User: What surface does this minibinder cover? Its target is a YCII-related domain-containing protein from Alphaproteobacteria.

Target sequence: MAMKTFLALYMGSDTPMDPSSLSDETKTKGMAAWGQWMADHAAAVVDGGGPLGKTKKTGADGVSDIRNRVAGYVIVRAESHEAAAAMFENHPHFAIFPGDSVEIMERLPVPGQG

Starting binder: SLEELEEEIEELLEELERLLENGGSPSEIIEILVKMLSVLLKIAKRDRDVAKEYMIQIVQIFRKRGKPSKFEGNLFYMFIFIFSDDEDEQ

In silico complex, binder last:
Amino acid sequence: MAMKTFLALYMGSDTPMDPSSLSDETKTKGMAAWGQWMADHAAAVVDGGGPLGKTKKTGADGVSDIRNRVAGYVIVRAESHEAAAAMFENHPHFAIFPGDSVEIMERLPVPGQG
Amino acid sequence: SLEELEEEIEELLEELERLLENGGSPSEIIEILVKMLSVLLKIAKRDRDVAKEYMIQIVQIFRKRGKPSKFEGNLFYMFIFIFSDDEDEQ
């Protein structure tokens, strides 16, 4: 069965979350749960990803500082888009931490690259 | 006391290093990092600079092994993100 590669984006709320505003209990529970998620899916993870910083946009009007809601990423393999999305059900990003959601998109194969 | 907390984090640092050198399980690494986070949060309430110095040591332990594995790298970045202050970053 051919495995497909997916980019998963950890989406934040409208306002960036300051980690120092979380209780110690929430920080420890969230880290433990996130670690367990990684352990449960270790074979499927291609790139463990991580948190992402501020955003610069380079476009026709030059370079500017913008805000988007992408807080981090991970890259996984799965048999289907539905299977990849299911991996993130009840994920600590939004179940424990005040993240909004996880958005999952297939990295489409490029002809001739394998 | 701060001295007691520093002794505790130093013991955890040694245990983390042993686990990484000896190929400790993901569950063992998660457990140690969660314990370290709990202690570092207490240290930071007393002296943020001391807590930062220990965080640097954690980073050094991972980097001594070269590039972290996919699992260790992601958990490590989450550890740094949760503990970091935006004002003190690069």
């Amino acid at each position: 069965m051919a495995m497909k590669t997916f980019l998963a984006l950890y989406m934040g709320s409208d306002t960036p979350m300051d980690p120092s505003s979380l209780s110690d209990e929430t920080k420890t529970k969230g880290m433990a749960a996130w670690g367990q998620w990684m352990a449960d899916h270790a074979a499927a993870v291609v790139d463990g990803g991580g948190p992402l910083g501020k955003t610069k946009k380079t476009g026709a009007d030059g370079v500017s500082d913008i805000r988007n809601r992408v807080a981090g990423y991970v890259i996984v393999r799965a048999e289907s888009h539905e299977a990849a999305a299911a991996m993130f059900e009840n994920h600590p990003h939004f179940a424990i931490f005040p993240g909004d959601s996880v958005e999952i998109m297939e990295r489409l194969p490029v002809p001739g690259q394998g | 006391s701060l001295e007691e907390l520093e002794e505790e984090i130093e013991e955890l640092l040694e245990e983390l290093e042993r686990l990484l050198e000896n190929g400790g399980s993901p569950s063992e690494i998660i457990e140690i990092l969660v314990k370290m986070l709990s202690v570092l949060l207490k240290i930071a309430k007393r002296d943020r600079d001391v807590a930062k110095e220990y965080m640097i040591q954690i980073v050094q332990i991972f980097r001594k092994r070269g590039k972290p594995s996919k699992f260790e790298g992601n958990l490590f970045y989450m550890f740094i993100f949760i503990f970091s202050d935006d004002e003190d970053e690069q």

Model: It covers a largely nonpolar helical face of the target, from Asp24 past Met31, Trp34 and Gly35 to Met38, plus loops carrying Val45, Gly48, Pro51 and Phe97. The binder lays its second and fourth helices across this surface. All structures and binding outcomes here are computed, not measured.

User: What does M78F, in the binder's fourth helix, do?

Model: The variant ranks worse than the start. Met78 rests against target Trp34, and with phenylalanine there is no reliable pose. A rigid ring may not fit where flexible methionine does.

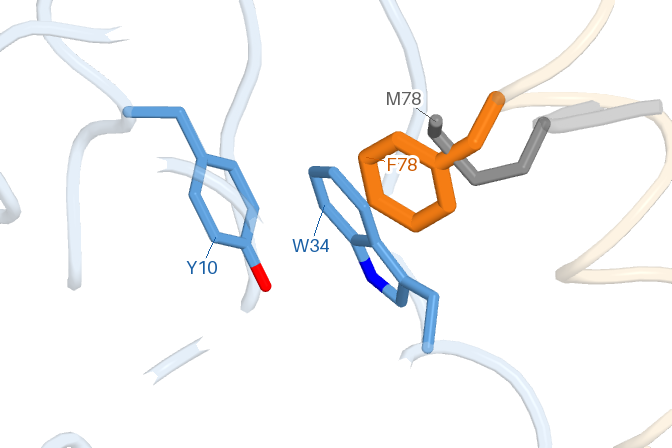
M78F near target Tyr10 and Trp34, with the old side chain gray, the new one orange and target residues blue. These views use one predicted model apiece and draw its polar contacts as dashes; the text follows the consensus of the predictions, so the two can differ.

User: And L41F with F81Y?

Model: This is a poorer predicted binder. Leu41 lies against target Asp24 and Lys27, and Phe81 against target Pro51. Both substitutions add bulk, but without a dependable model of the complex, neither can be singled out.

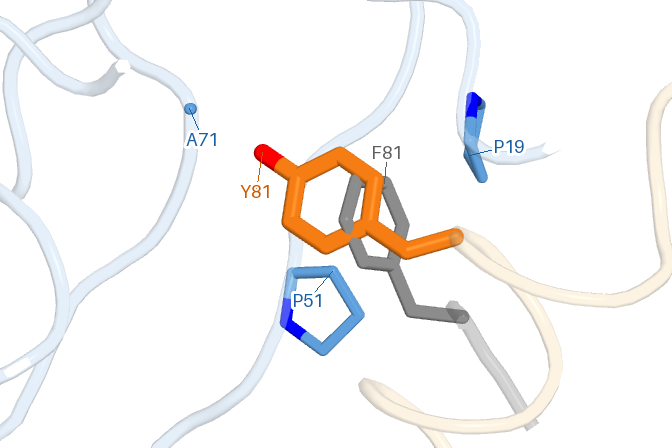
F81Y overlaid on the earlier pose, near target Pro19, Pro51 and Ala71.

User: How about F71D, in the fourth helix?

Model: It ranks worse. Phe71 only grazes target Gly35, Met38 and Ala39, yet the variant has no convincing pose. A charge may be unwelcome beside that nonpolar patch, or the ring may support the binder's own fold.

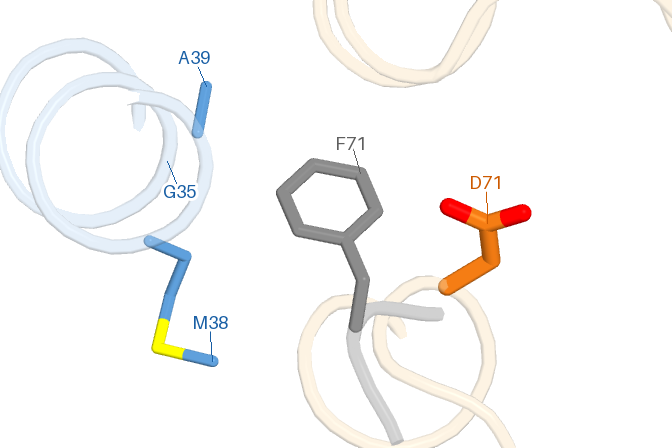
F71D overlaid on the earlier pose, near target Gly35, Met38 and Ala39.

User: What about N74L with Q90N, at the binder's C-terminus?

Model: The variant is a better predicted binder and becomes the current lead. Asn74 touches target Met38 and hydrogen-bonds to the Gly48 backbone, whereas Leu74 meets target Met31. Asn90 brushes the target, where Gln90 has no lasting contact. The pose shifts, and binder Phe81 gains contact with target Met31 and a backbone hydrogen bond to Lys27. Added nonpolar packing may help, though neither substitution is isolated.

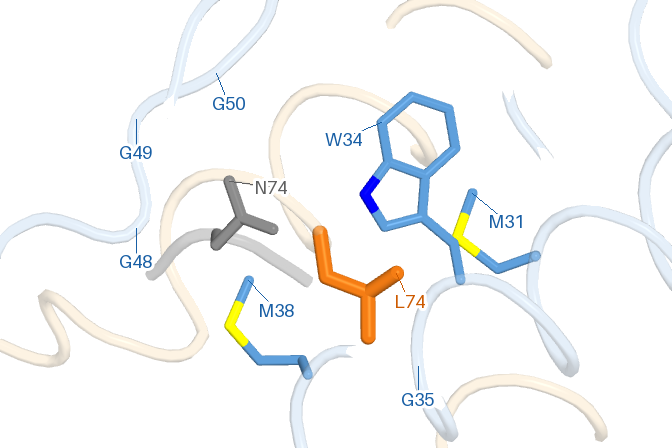
N74L among target Met31, Trp34, Met38 and Gly48.

User: How do I30Q and L37M, both in the second helix, fare?

Model: Together they rank far worse. In the current lead, Ile30 covers target Gly35 and Leu37 meets Thr28 and Met31. The variant cannot be placed reliably. Glutamine may be too polar for the surface over a glycine, but methionine could also contribute.

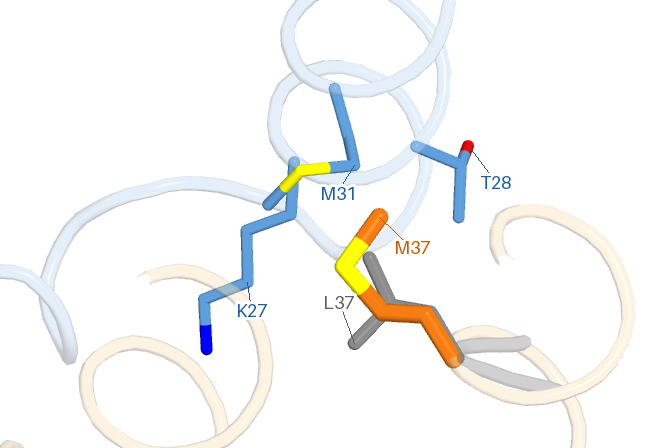
L37M overlaid on the earlier pose, near target Lys27, Thr28 and Met31.

User: What happens with F81Y alone?

Model: It makes a poorer predicted binder. Tyr81 keeps phenylalanine's contacts with target Lys27, Met31 and Phe97, but loses the backbone hydrogen bond to Lys27. Accommodating the hydroxyl may nudge the helix out of position.

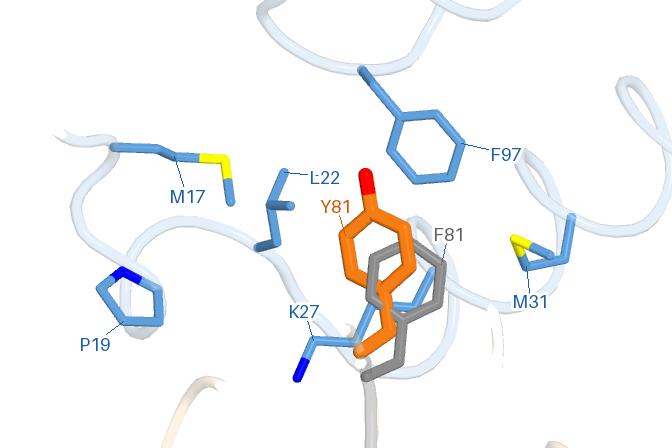
F81Y beside target Lys27, Met31 and Phe97.

User: And P26M, early in the second helix?

Model: This variant ranks better and takes over as the current lead. Pro26 touches only target Ala39, while methionine also reaches Met38. That longer nonpolar reach plausibly explains the gain, even though binder Phe81 loses contact with target Met31.

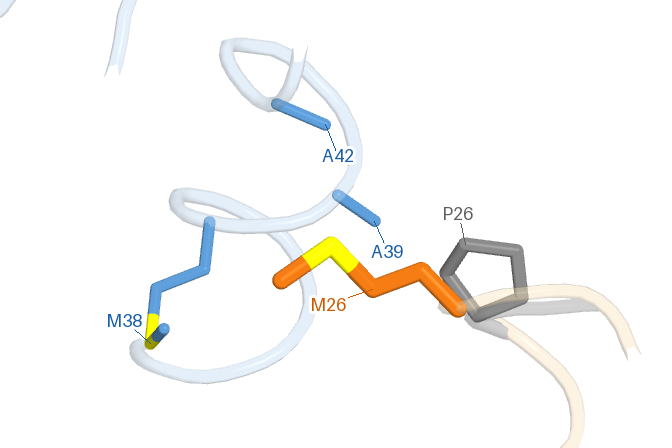
P26M beside target Met38, Ala39 and Ala42.

User: What comes of L41N with K70R?

Model: The result is a far poorer predicted binder. Leu41 sits against target Asp24 and Lys27, while Lys70 skims Met38 and Gly48. No trustworthy pose emerges. Asparagine gives up nonpolar surface and suits helices less well, but arginine's share is unknown.

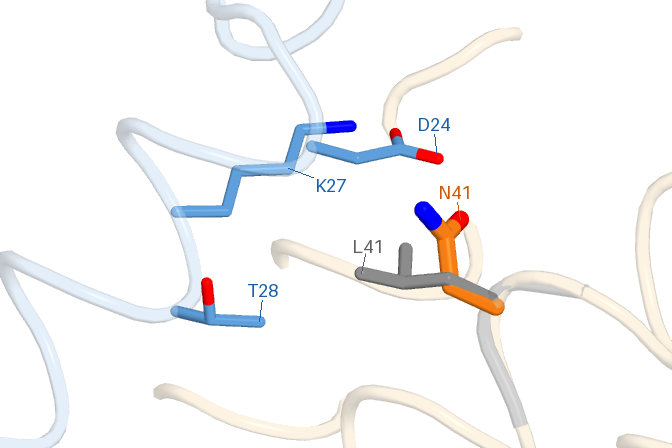
L41N overlaid on the earlier pose, near target Asp24, Lys27 and Thr28.

User: What about V34P, midway along the second helix?

Model: It ranks far worse. Binder Val34 nestles against target Met31 and Ala32, and the variant has no reliable placement. Proline lacks the backbone amide hydrogen a helix needs, so it probably distorts this contact surface.

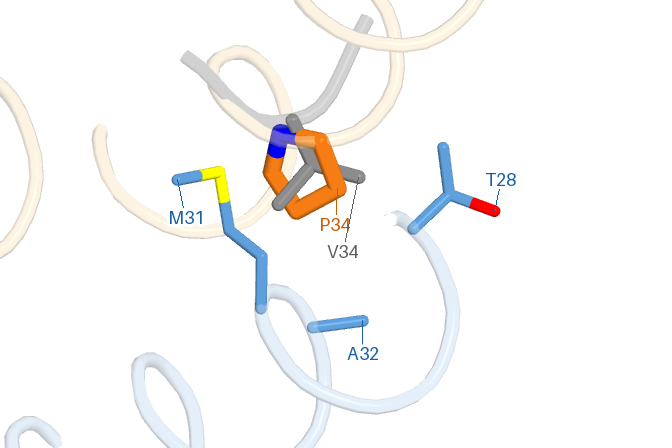
V34P near target Thr28, Met31 and Ala32.

User: And S27I with L37I?

Model: That pair ranks far worse too. Ile27 grazes target Gln36 as well as the Ala39 that serine brushes. Ile37 keeps target Met31 but loses Thr28. Binder Tyr77 and Phe81 gain contacts, but Met26 loses target Met38, and Val34 and Met78 lose target Met31. Branching close to the backbone may unsettle the second helix's fit.

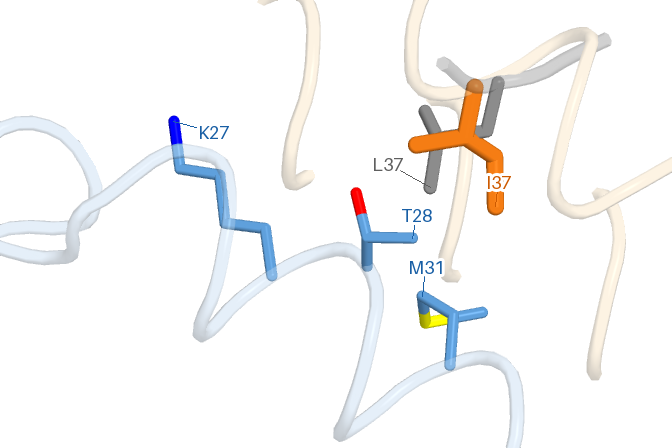
L37I beside target Lys27, Thr28 and Met31.

User: How does M26L do with F81Y?

Model: The variant is a far poorer predicted binder. Leu26 retains target Ala39 but falls short of Met38. Tyr81 adds target Leu22, yet again lacks the backbone hydrogen bond to Lys27. Elsewhere, binder Tyr77 gains target Met31 and Ile80 loses Pro19. F81Y hurts alone on an earlier design, so leucine's cost is uncertain.

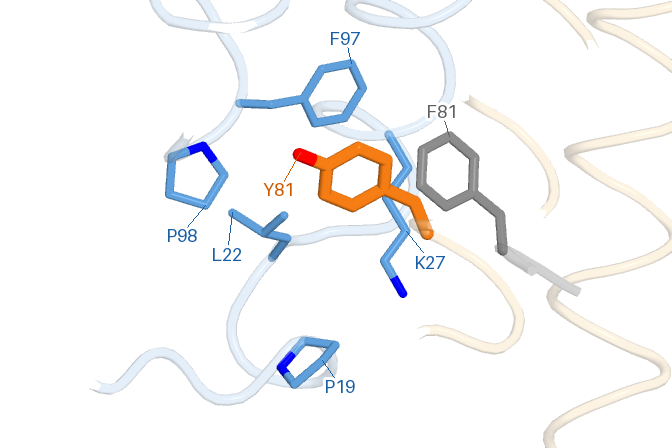
F81Y among target Pro19, Leu22, Lys27 and Phe97.

User: What about L41M with M78F?

Model: It ranks far worse. Leu41 contacts target Asp24 and Lys27, and Met78 now lies against target Met31. As in the earlier M78F variant, no dependable pose results, so the ring may be responsible, with L41M's effect unresolved.

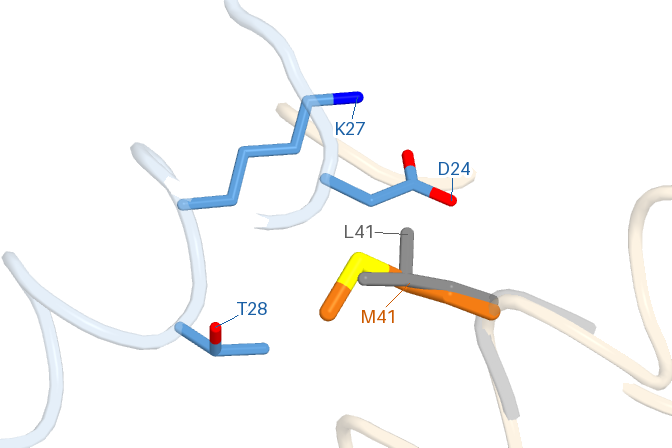
L41M overlaid on the earlier pose, near target Asp24, Lys27 and Thr28.

User: And I30F with L74H?

Model: This is a far better predicted binder, and it becomes the current lead. Phe30 covers target Gly35, as isoleucine does, and extends to Met38. His74 keeps target Met31, trades Met38 for Trp34, and hydrogen-bonds to the backbone of Met31 and Gly35. Binder Val34, Lys70 and Tyr77 gain contacts, while Met26 and Met78 lose some.

Glycine leaves the target's backbone exposed, which plausibly suits both a flat ring and a hydrogen-bonding partner. The two substitutions arrive together, so neither gets sole credit.

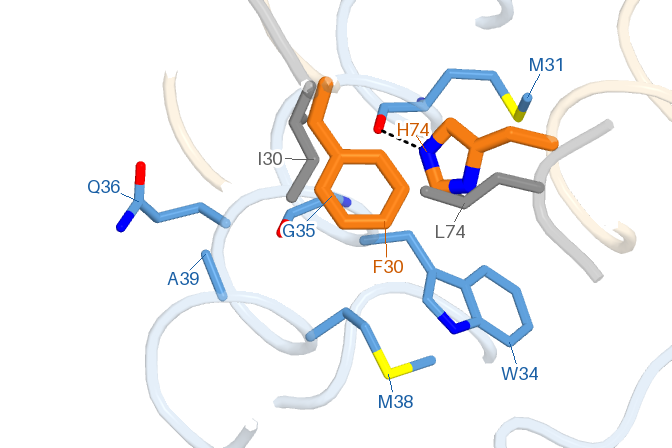
L74H and I30F around target Met31, Trp34, Gly35 and Met38.

User: What do K45R and G73I do together?

Model: They rank far worse. Binder Lys45 forms a salt bridge with target Asp24, and Gly73 just brushes Pro51. The variant has no credible pose. Arginine preserves the charge, so isoleucine's bulk is the likelier cause, though this pair cannot establish that.

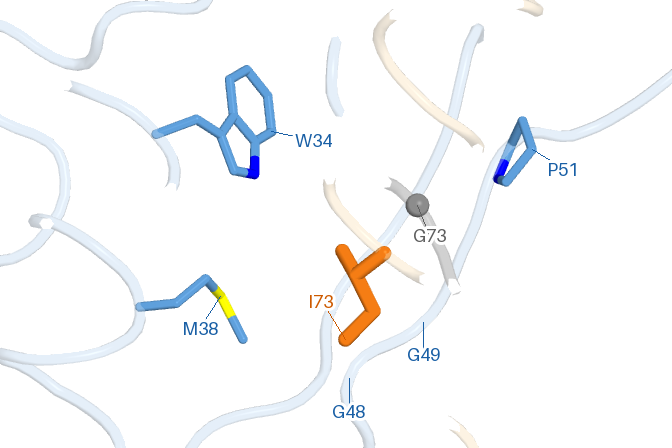
G73I near target Trp34, Met38, Gly48 and Pro51.

User: How about L41Q with K70E?

Model: A far poorer predicted binder results. Leu41 touches target Asp24, and Lys70 lies along target Met38 and Val45. With one made polar and the other's charge reversed, the placement is unreliable. Glutamate might be repelled by target Asp47, but the contacts don't settle this.

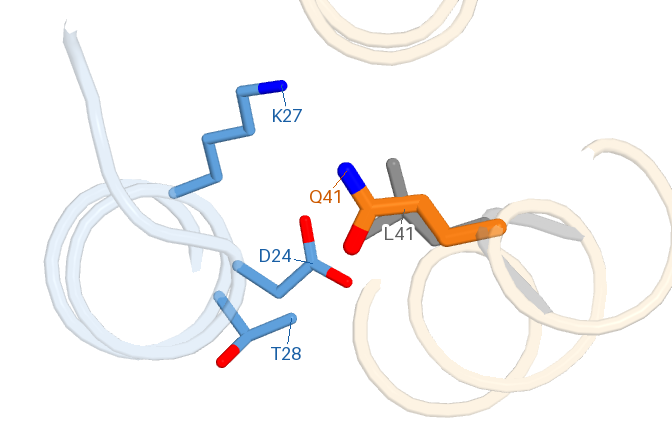
L41Q overlaid on the earlier pose, near target Asp24, Lys27 and Thr28.

User: What happens with H74L and F76H?

Model: The variant ranks worse. Leu74 keeps target Met31 but gives up Trp34 and the backbone hydrogen bonds. His76 touches target Pro51, just as phenylalanine does, and several neighboring contacts rearrange. This fits a role for His74's hydrogen bonds, although F76H may contribute to the drop.

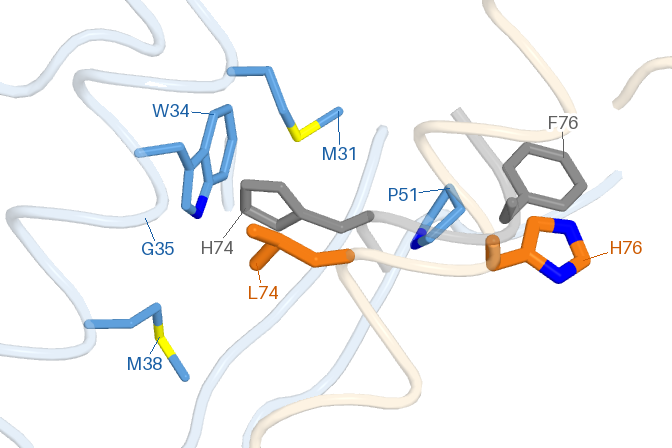
H74L and F76H near target Met31, Trp34, Gly35 and Pro51.

User: And Y77L with F81V?

Model: This variant is a far poorer predicted binder. Leu77 keeps target Met31 and Pro51 and adds Trp34. Val81 retains the backbone hydrogen bond and its packing with target Lys27 and Met31, but loses Pro19, Leu22 and Phe97. Binder His74 also loses its hydrogen bond to target Met31. Valine probably underfills the pocket, though Y77L is not tested separately.

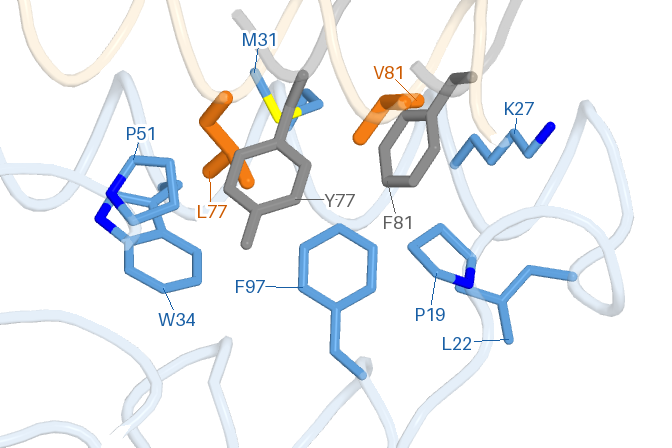
F81V and Y77L among target Pro19, Leu22, Met31, Pro51 and Phe97.

User: What does G73I do alone?

Model: It ranks far worse. Glycine's faint contact with target Pro51 gives way to no reliable pose, suggesting too little room for a branched side chain. G73I could therefore account for the earlier drop with K45R.

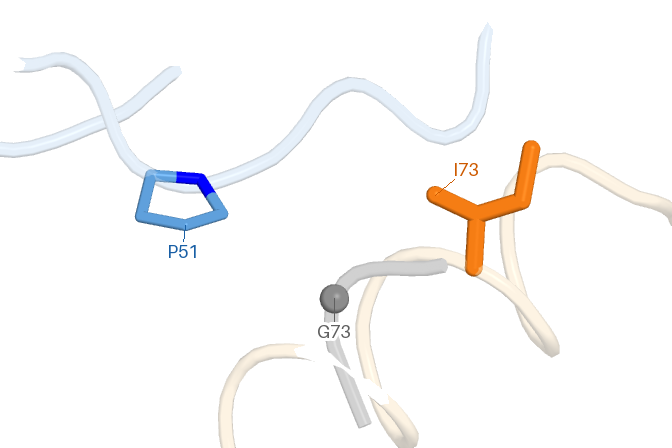
G73I overlaid on the earlier pose, near target Pro51.

User: What about S84G, in the loop after the fourth helix?

Model: It ranks about the same, so the current lead stays. Ser84 touches target Pro19 and Ser20, whereas glycine holds no steady contact, and binder Phe81 also loses Pro19. These peripheral contacts seem to matter little.

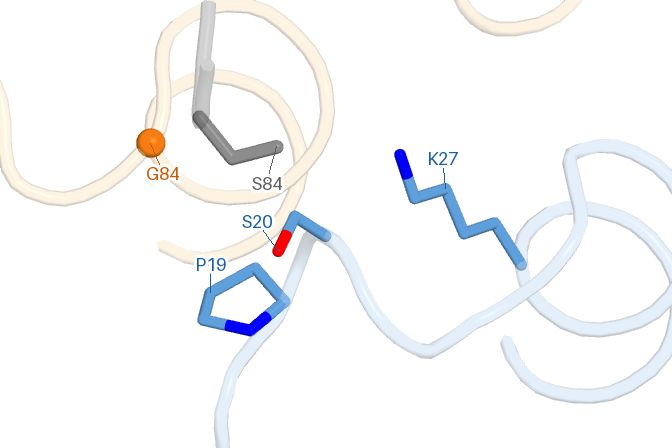
S84G near target Pro19, Ser20 and Lys27.

User: Which design comes out best overall?

Model: The one carrying P26M, I30F, N74H (by way of leucine) and Q90N. It is a far better predicted binder than the start, with a confidently modelled interface.

Final binder: SLEELEEEIEELLEELERLLENGGSMSEIFEILVKMLSVLLKIAKRDRDVAKEYMIQIVQIFRKRGKPSKFEGHLFYMFIFIFSDDEDEN

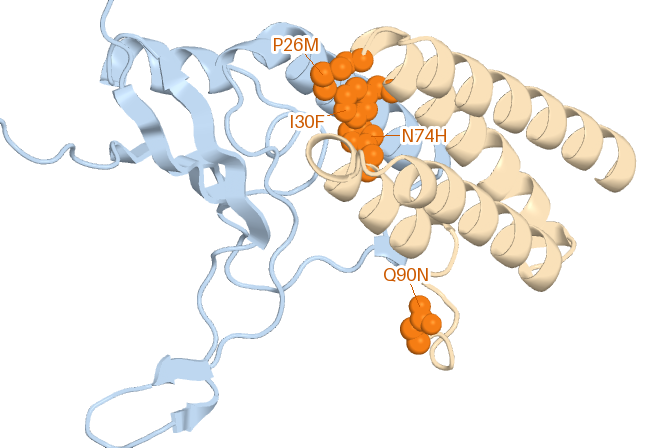
The final complex, with the target pale blue, the binder pale orange and side chains that differ from the start as orange spheres.

User: What does this target want from a binder?

Model: The predictions favor nonpolar packing around target Met31, supplied by binder Val34, Leu37, Tyr77 and Phe81. Near target Gly35, they favor the pairing of an aromatic Phe30 with a His74 that hydrogen-bonds to the backbone. Position 26 suits a long, flexible methionine beside target Ala39. Position 81 suits phenylalanine, which reaches target Leu22 and Phe97 while keeping its backbone hydrogen bond to Lys27.

At the edges, binder Leu41 and Lys45 meet target Asp24, and Lys70 meets Met38 and Val45. Keeping them is prudent, although they change only in paired substitutions. Binder Ser84 appears dispensable.

The predictions disfavor proline at binder position 34, aspartate at 71, a bulky branched side chain at 73, phenylalanine at 78 and tyrosine at 81.